# Tuning a nanobody against an autophagy-related protein

The target is an autophagy-related protein of the ubiquitin-like ATG8 family.

Target sequence: MARTSFKMEHDLEKRQSESARIRDKYPDRIPVIVEKAGKTDVPEIDKKKYLVPADLTVGQFVYVVRKRIKLSPEKAIFVFVKNTLPPTASLMSAIYEENKDEDGFLYMTYSGENTFGSA

Starting nanobody: QVQLQESGGGLVQAGGSLRLSCTTSGLSSNILNLSWFRQAPGEEREFVGAIFRDDGFTDYADSVKGRFTISRDNAKNTFYLQMNSLKTEDTAVYYCAALVADESPELDVTLYWGQGTQVTVSS

The predicted pose of the binder on its target:
Amino acid sequence: MARTSFKMEHDLEKRQSESARIRDKYPDRIPVIVEKAGKTDVPEIDKKKYLVPADLTVGQFVYVVRKRIKLSPEKAIFVFVKNTLPPTASLMSAIYEENKDEDGFLYMTYSGENTFGSA
Amino acid sequence: QVQLQESGGGLVQAGGSLRLSCTTSGLSSNILNLSWFRQAPGEEREFVGAIFRDDGFTDYADSVKGRFTISRDNAKNTFYLQMNSLKTEDTAVYYCAALVADESPELDVTLYWGQGTQVTVSS
């Protein structure tokens, strides 16, 4: 039951154009794509594209994701970049510069489990 | 509109303690968290810690864990940074910040900043 990813919905040229437009219009914002990891017991997110302040920490952004999916306070959520949990105190700008895709977006995946994927 | 004002900064000897206050106004249900950052001369602004509005969860930078504590007084719309066992490397301008959700269709969250308060730790 694969979900349509942002990259499947939009070709590279359109993604590059959109990220460039965002960075030009909002130079202090990080364009982020958030998607649910495969089959995990957490709600589906209804919005994938986020424009977040460069000074936002990963931990603060994880809280934004929790609120967006309306996750119960007792449930854990883990947010990954390239299959790795970034440090919560890291700035989104630092994560972006190290991990941005060729299309100019930072891709993040969330899961209810602290191990990314089924492996 | 969200407004933040820090107070309580000053000069303190290493090993001492200081409590900063952040008084907030214009807060609404769309405030996600309140946080403290600091910036030393010539350095980038650095995260210190945050308290999340709905569940009271706190998070701290590794450099201050165990020494700094964030608390809040909901009745006074005030948040505090209790700084203990201060070191000279804690010298900085300290800023409080508010993370606000749903500001516009295109922007998801915005950080609002206070004016800053100087903390100087002498050896």
């Amino acid at each position: 039951m694969a979900r349509t990813s942002f990259k499947m919905e939009h070709d590279l040229e359109k993604r590059q154009s959109e990220s460039a437009r965002i960075r030009d219009k909002y130079p202090d914002r990080i364009p982020v794509i958030v998607e649910k990891a495969g089959k995990t017991d957490v709600p589906e997110i209804d919005k994938k594209k986020y424009l977040v302040p460069a000074d936002l920490t990963v931990g603060q952004f994880v809280y934004v994701v929790r609120k967006r999916i309306k996750l119960s306070p007792e449930k854990a959520i883990f947010v990954f970049v390239k299959n790795t949990l970034p440090p919560t105190a890291s700035l989104m700008s630092a994560i972006y510069e190290e991990n941005k895709d060729e299309d100019g977006f930072l891709y993040m995946t969330y899961s209810g489990e602290n191990t990314f994927g089924s492996a | 509109q969200v407004q933040l004002q820090e107070s309580g900064g000053g000069l303190v000897q290493a090993g001492g303690s200081l409590r900063l206050s952040c008084t907030t106004s214009g807060l609404s249900s769309n405030i996600l968290n309140l946080s403290w950052f600091r910036q030393a001369p010539g350095e980038e602004r650095e995260f210190v810690g945050a308290i999340f509005r709905d569940d009271g969860f706190t998070d701290y930078a590794d450099s201050v864990k165990g020494r700094f504590t964030i608390s809040r007084d909901n009745a006074k719309n005030t948040f505090y940074l209790q700084m203990n066992s201060l070191k000279t490397e804690d010298t900085a301008v300290y800023y409080c910040a508010a993370l606000v959700a749903d500001e516009s269709p295109e922007l998801d969250v915005t950080l609002y900043w206070g004016q800053g308060t100087q903390v100087t730790v002498s050896s």

Numbering runs sequentially along each chain, without an antibody scheme. The structures and the effects described here all come from computation, not measurement.

The site on the target includes a basic region around R21, K25, R29 and K47, a largely hydrophobic strand from Y50 to P53, a loop carrying D55, L56 and T57, and a helix presenting Q60, Y63, V64, R66, K67 and R68. The nanobody's CDR3 spans the basic region, strand and loop, while CDR1 and CDR2 meet the helix.

Each candidate mutates the baseline, meaning the best nanobody so far, and is compared with it.

## 1. F52M+D54Q+L111I

In the prediction, F52M+D54Q+L111I appears to compromise binding severely. In the baseline, binder F52 rests against target Q60 and Y63, binder D54 bonds to target Y63 and K67, and binder L111 touches target P53 and D55. The variant cannot be placed reliably, so neither its contacts nor the responsible mutation can be identified. The starting design remains the baseline.

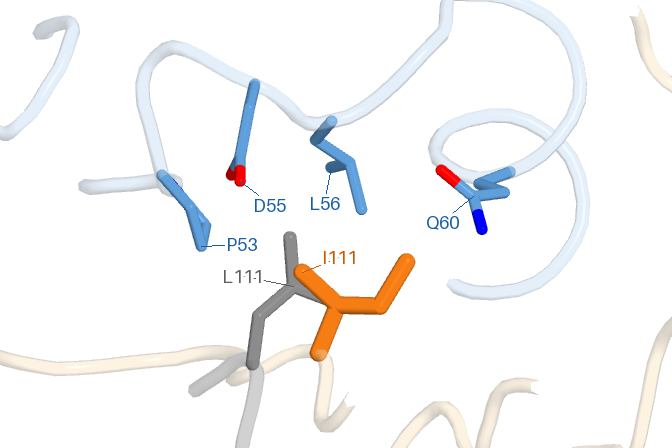
L111I is shown near target P53, D55, L56 and Q60, with the old side chain gray, the new one orange and target residues blue. Throughout, dashed lines are the polar contacts of just the one model drawn; the text follows the consensus of the predictions, so the two can differ.

## 2. N33S

N33S is flagged for a predicted affinity gain. In CDR1, the shorter serine keeps the hydrogen bond that asparagine makes to target Q60. Elsewhere, salt bridges form from binder R45 to target D55 and from binder D108 to target R68, although D108 gives up a hydrogen bond to the target L51 backbone. The smaller side chain may let the nanobody settle into better charge pairing. N33S is carried forward.

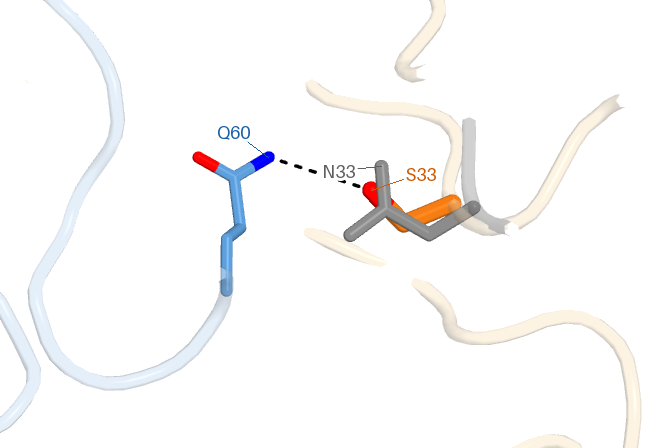
N33S is shown beside target Q60.

## 3. D54Y+V109K+T110W

The D54Y+V109K+T110W variant's affinity is estimated to be far lower than the baseline's. Binder Y54 still touches target Y63 but lacks aspartate's hydrogen bond to it and its salt bridge to target K67. In CDR3, positions 109 and 110 both lose hydrogen bonds to target R29, an arginine that may repel the new lysine. Binder W110 reaches hydrophobic target residues including V52, L56 and F61, but the pose shifts and the added packing apparently fails to compensate. The baseline stands.

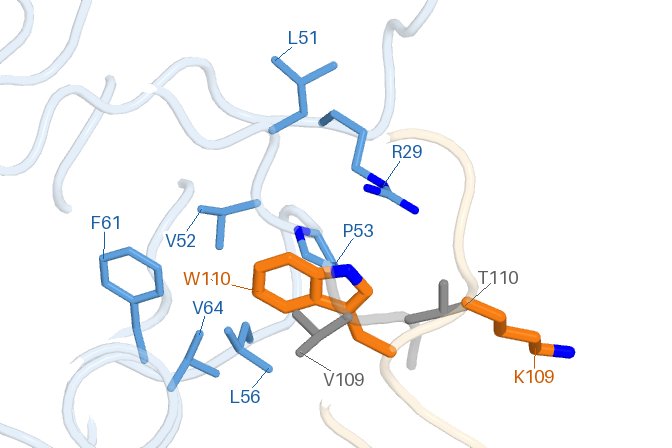
T110W and V109K are shown with target R29, L51, V52, P53, L56, F61 and V64.

## 4. A50G

As modelled, A50G appears to weaken binding greatly. Neither residue at this CDR2 position makes a lasting target contact, although binder D108 trades its salt bridge to target R68 for a hydrogen bond to the target L51 backbone. The contacts do not explain so large a loss; glycine may loosen the support beneath CDR2. Alanine stays.

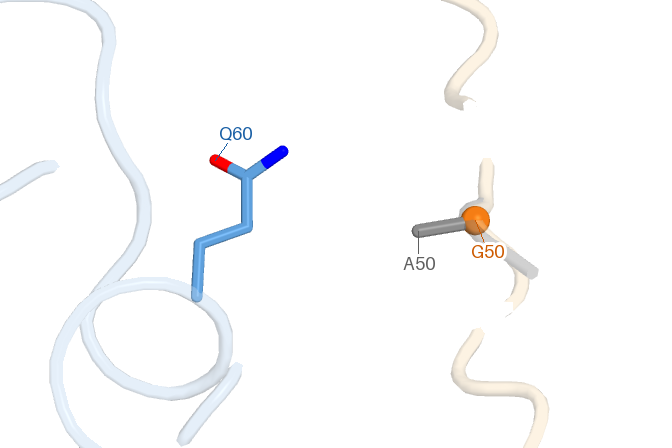
A50G is shown with target Q60.

## 5. L107Y+L111I

L107Y+L111I is flagged for a large predicted affinity loss. Binder L107 nestles against target Y26, R29 and L51, whereas tyrosine keeps none of that packing and makes only a backbone hydrogen bond to target K47. The neighbouring binder E106 loses its links to target K25 and Y26, and binder I111 keeps target P53 but loses D55 and L56. A bulky ring at 107, branching near the backbone at 111, or both may unseat CDR3. Neither mutation is kept.

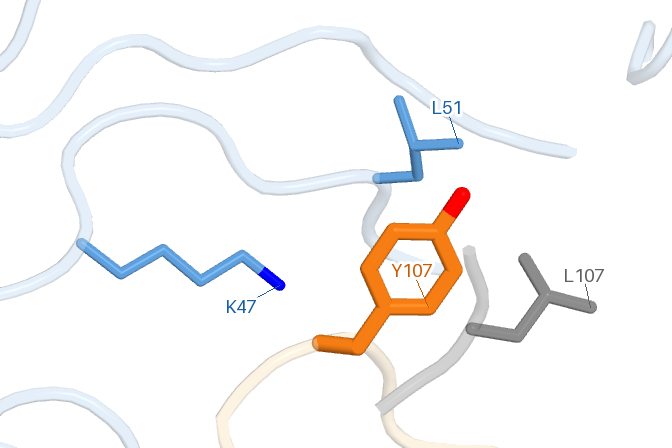
L107Y is shown with target K47 and L51, with the old binder laid onto the new pose.

## 6. F52S

The F52S variant's estimated affinity falls far below the baseline's. Serine removes the CDR2 ring that lies against target Q60 and Y63, and no dependable pose emerges. Because this mutation comes alone, it suggests that position 52 needs substantial nonpolar surface against the helix. Phenylalanine stays.

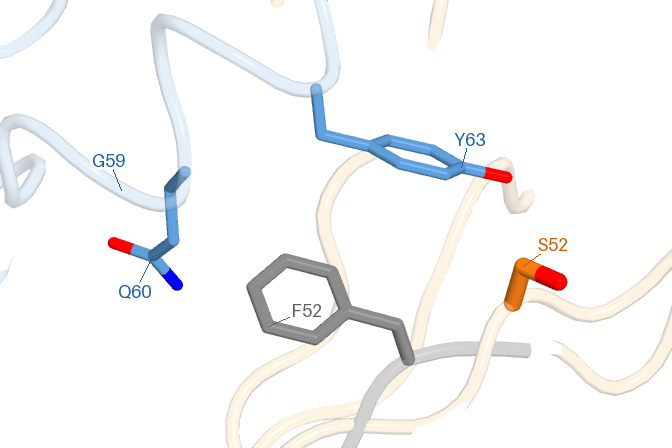
F52S is shown with target G59, Q60 and Y63.

## 7. S35K+D108Y

By computation, S35K+D108Y appears to damage binding badly. Binder S35 in CDR1 normally hydrogen-bonds to target Q60, and binder D108 pairs with target K47 and R68 while touching Y50. The variant's placement is too uncertain to assign contacts. Lysine may crowd a space suited to serine, and tyrosine cannot replace aspartate's salt bridges, but the two effects cannot be separated. The baseline is unchanged.

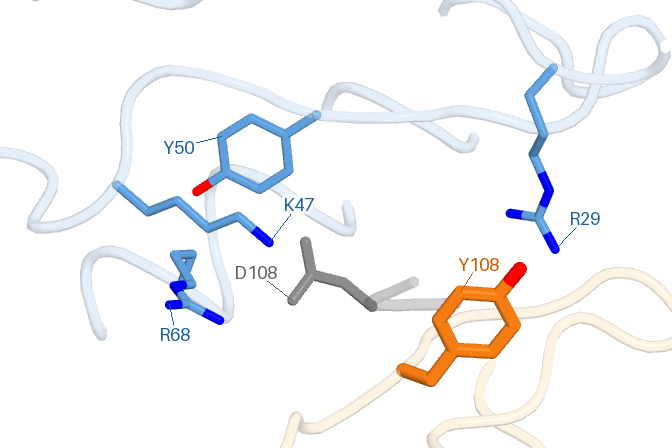
D108Y is shown with target R29, K47, Y50 and R68, with the variant laid onto the earlier design's pose.

## 8. D108G

D108G draws a flag for a predicted affinity loss. Glycine gives up the salt bridges to target K47 and R68 and the contact with target Y50, and binder E106 also parts from target K25. New contacts from binder P105 to target K47 and binder V109 to target P53 seem insufficient in exchange. This single mutation points to the value of an acid between the two basic target residues. Aspartate stays.

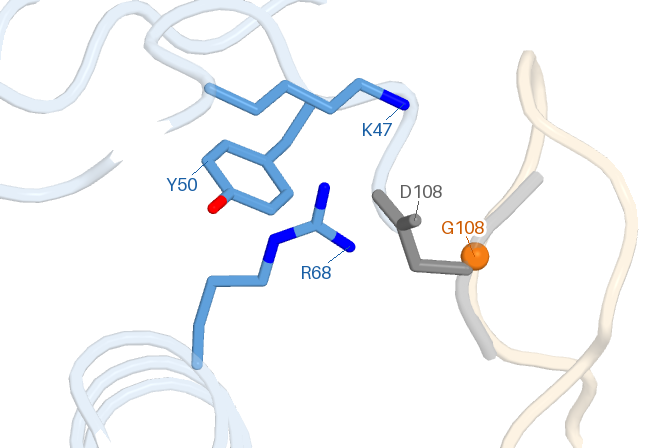
D108G is shown with target K47, Y50 and R68.

## 9. F52L+D54N+L111V

Affinity for the target is estimated to be much lower with F52L+D54N+L111V. Binder L52 keeps target Y63 but loses Q60, uncharged binder N54 holds neither target Y63 nor K67, and binder V111 no longer reaches target L56. The nanobody shifts, breaking framework contacts with target D55 and T57. Trimming two hydrophobic side chains while removing a charge plausibly weakens several anchors at once. None is carried forward.

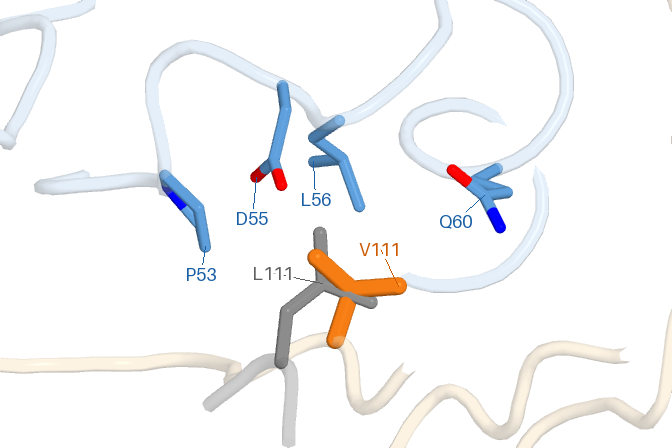
L111V is shown with target P53, D55, L56 and Q60.

## 10. F52K+L111V

In the model, F52K+L111V appears to impair binding sharply. With no trustworthy pose, only the old contacts offer clues. Lysine brings a charge where phenylalanine covers target Q60 and Y63, on an already basic helix, and valine shortens the side chain facing target P53, D55 and L56. Either could contribute, and both are discarded.

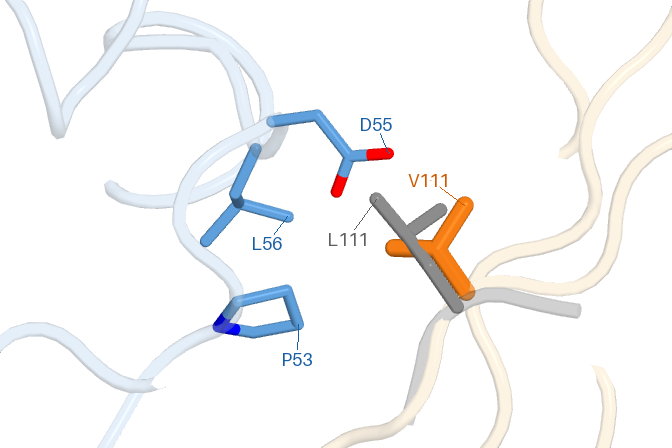
L111V is shown with target P53, D55 and L56.

## 11. D59T+L99I

The flag on D59T+L99I is a large predicted drop in affinity. In CDR2, threonine loses aspartate's hydrogen bond to target T88. In CDR3, isoleucine keeps target L56 and adds Q60, while binder E106 comes close to the like-charged target E18. The lost bond and the repulsion may matter, but these modest changes do not clearly account for the size of the drop. The baseline holds.

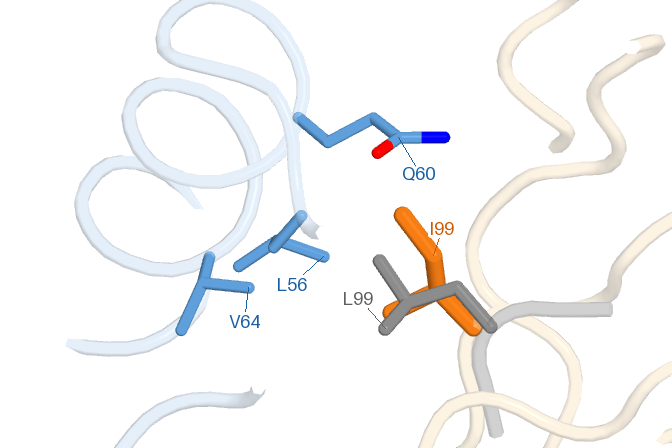
L99I is shown with target L56, Q60 and V64.

## 12. S28T+V109A

The S28T+V109A variant's affinity is estimated to be higher than the baseline's. Position 28 in CDR1 has no persistent target contact before or after. Binder A109 keeps the backbone hydrogen bond to target R29 but gives up valine's contact with target V64.

Along the helix, binder L32 gains target V64 and K67, and the binder's own D55 hydrogen-bonds to target Y63, while binder D54 releases target Y63 and K67. A smaller residue at 109 may permit this rearrangement, though neither mutation is tested alone. Both enter the baseline.

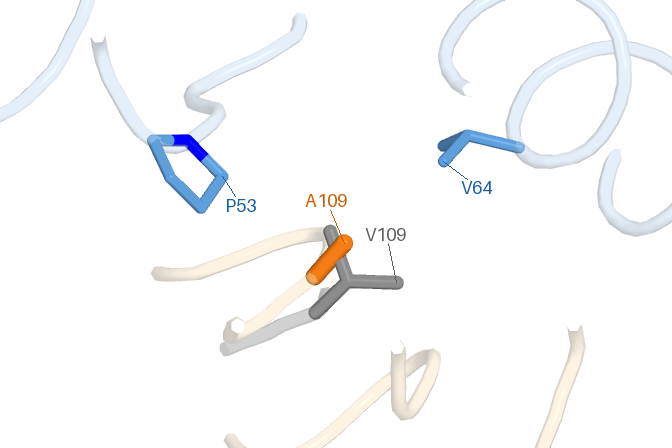
V109A is shown with target P53 and V64.

## 13. F52M+D102G

In the prediction, F52M+D102G appears to be neutral for binding. Methionine covers target Q60 and Y63 as phenylalanine does, suggesting that a long nonpolar side chain can stand in for the ring. It also makes F52M a less likely sole cause of the loss in candidate 1. Binder D102 in CDR3 only grazes target K67 and R68, so glycine has little contact to lose. The baseline is retained.

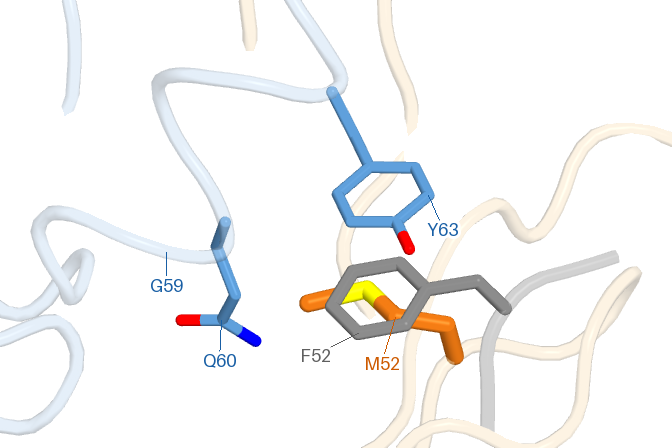
F52M is shown with target G59, Q60 and Y63.

## 14. D54E+L107I+L111F

D54E+L107I+L111F is flagged for a predicted rise in affinity. Binder D54 has no stable partner in the baseline, whereas the longer glutamate lies against target Y63 and forms a salt bridge with target R66. Binder I107 keeps target Y26 and R29 but loses L51. Binder F111 retains target P53, D55 and L56 and extends to Q60.

Greater reach at 54 and 111 is a plausible explanation, although no single mutation can be credited. The gain comes despite binder E106 approaching target E18 and binder F37 leaving target T57. All three mutations are carried forward.

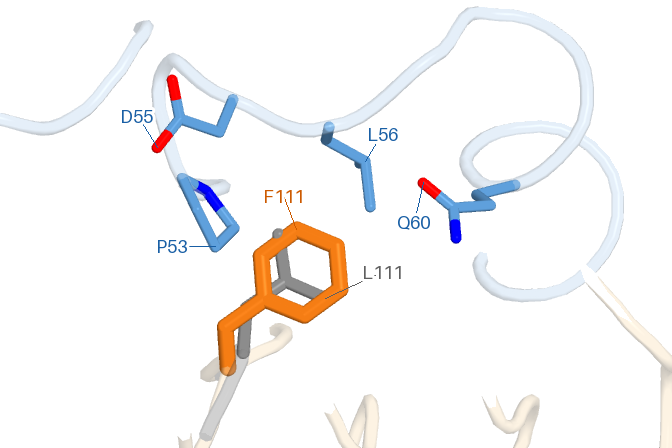
L111F is shown with target P53, D55, L56 and Q60.

## 15. R53L+A101L

The R53L+A101L variant's estimated affinity is close to the baseline's. Position 53 in CDR2 makes no consistent target contact with either side chain. In CDR3, L101 adds target V64 to alanine's contact with K67, and the backbone of binder D102 bonds to target R68. There seems to be room for leucine, but the pair brings no clear benefit and is not kept.

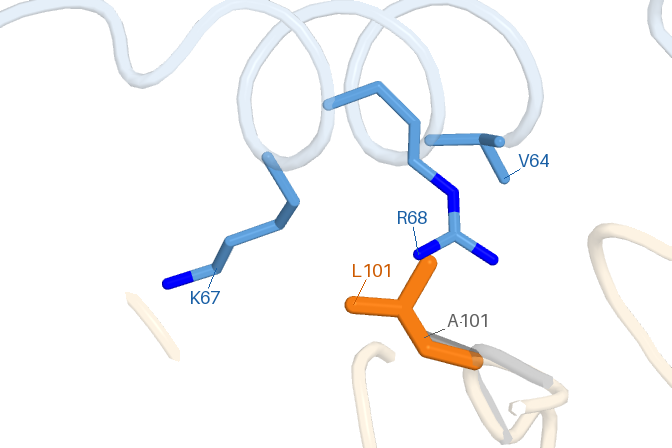
A101L is shown with target V64, K67 and R68.

## 16. F57K+D102S+T110S

As computed, F57K+D102S+T110S appears to leave binding about the same. Position 57 in CDR2 merely brushes target Y63 with either side chain, and binder S102 gains a backbone hydrogen bond to target R68. Binder S110 preserves threonine's hydrogen bond to target R29, suggesting that the hydroxyl matters more than the methyl group. The baseline stays.

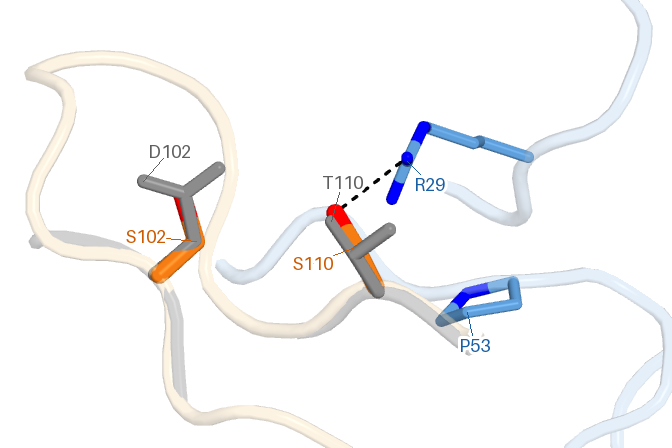
T110S and D102S are shown with target R29 and P53.

## 17. A109W

A109W is flagged for a predicted loss of affinity. Tryptophan keeps the backbone hydrogen bond to target R29 and adds packing against target Y50, V52, F61 and V64. However, binder L32 loses target V64, binder D55 loses its hydrogen bond to target Y63, and binder E54 switches from target R66 to K67. Filling this hydrophobic patch may cost more along the helix than it gains locally. Alanine stays.

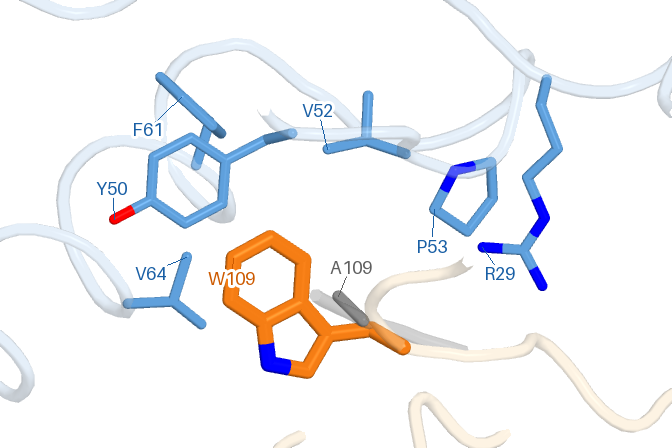
A109W is shown with target R29, Y50, V52, P53, F61 and V64.

## The resulting design

The best design is candidate 14, which carries S28T+N33S+D54E+L107I+V109A+L111F and is predicted to bind far better than the starting nanobody.

Final sequence: QVQLQESGGGLVQAGGSLRLSCTTSGLTSNILSLSWFRQAPGEEREFVGAIFREDGFTDYADSVKGRFTISRDNAKNTFYLQMNSLKTEDTAVYYCAALVADESPEIDATFYWGQGTQVTVSS

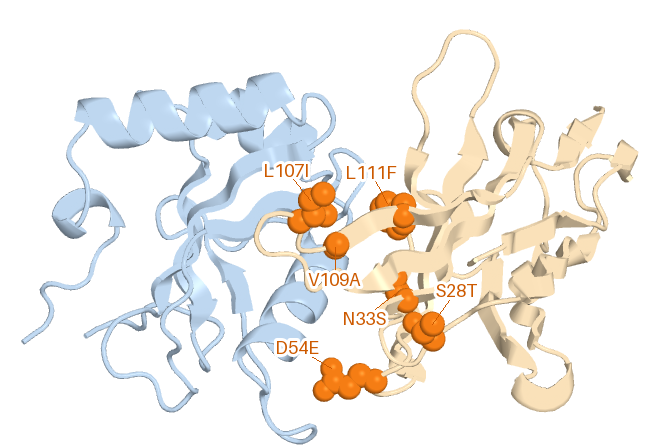
The whole final complex is shown with the target pale blue, the binder pale orange and the side chains that differ from the start as orange spheres.

## What this target wants from a binder

At the basic region, the predictions favor acidic CDR3 residues: binder E106 pairs with target R21 and K25, and binder D108 with target K47 and R68. Around target R29, they favor an aliphatic residue at binder position 107, a small one at 109 and a small hydroxyl-bearing one at 110. Leucine or phenylalanine at binder 111 covers target P53, D55 and L56.

Along the helix, they favor serines at binder 33 and 35 for target Q60, and phenylalanine or methionine at binder 52 against target Q60 and Y63. The best design also reaches target R66 with binder E54, and retains binder A50 and the hydrogen bond from binder D59 to target T88.

Single mutations argue against glycine at binder 50 or 108, serine at 52 and tryptophan at 109. Evidence from combinations, which is less certain, argues against lysine at 35, 52 or 109, bulky aromatics at 107, 108 or 110, and valine or isoleucine at 111. Overall, the predictions favor added bulk only where the surrounding salt bridges and hydrogen bonds survive it.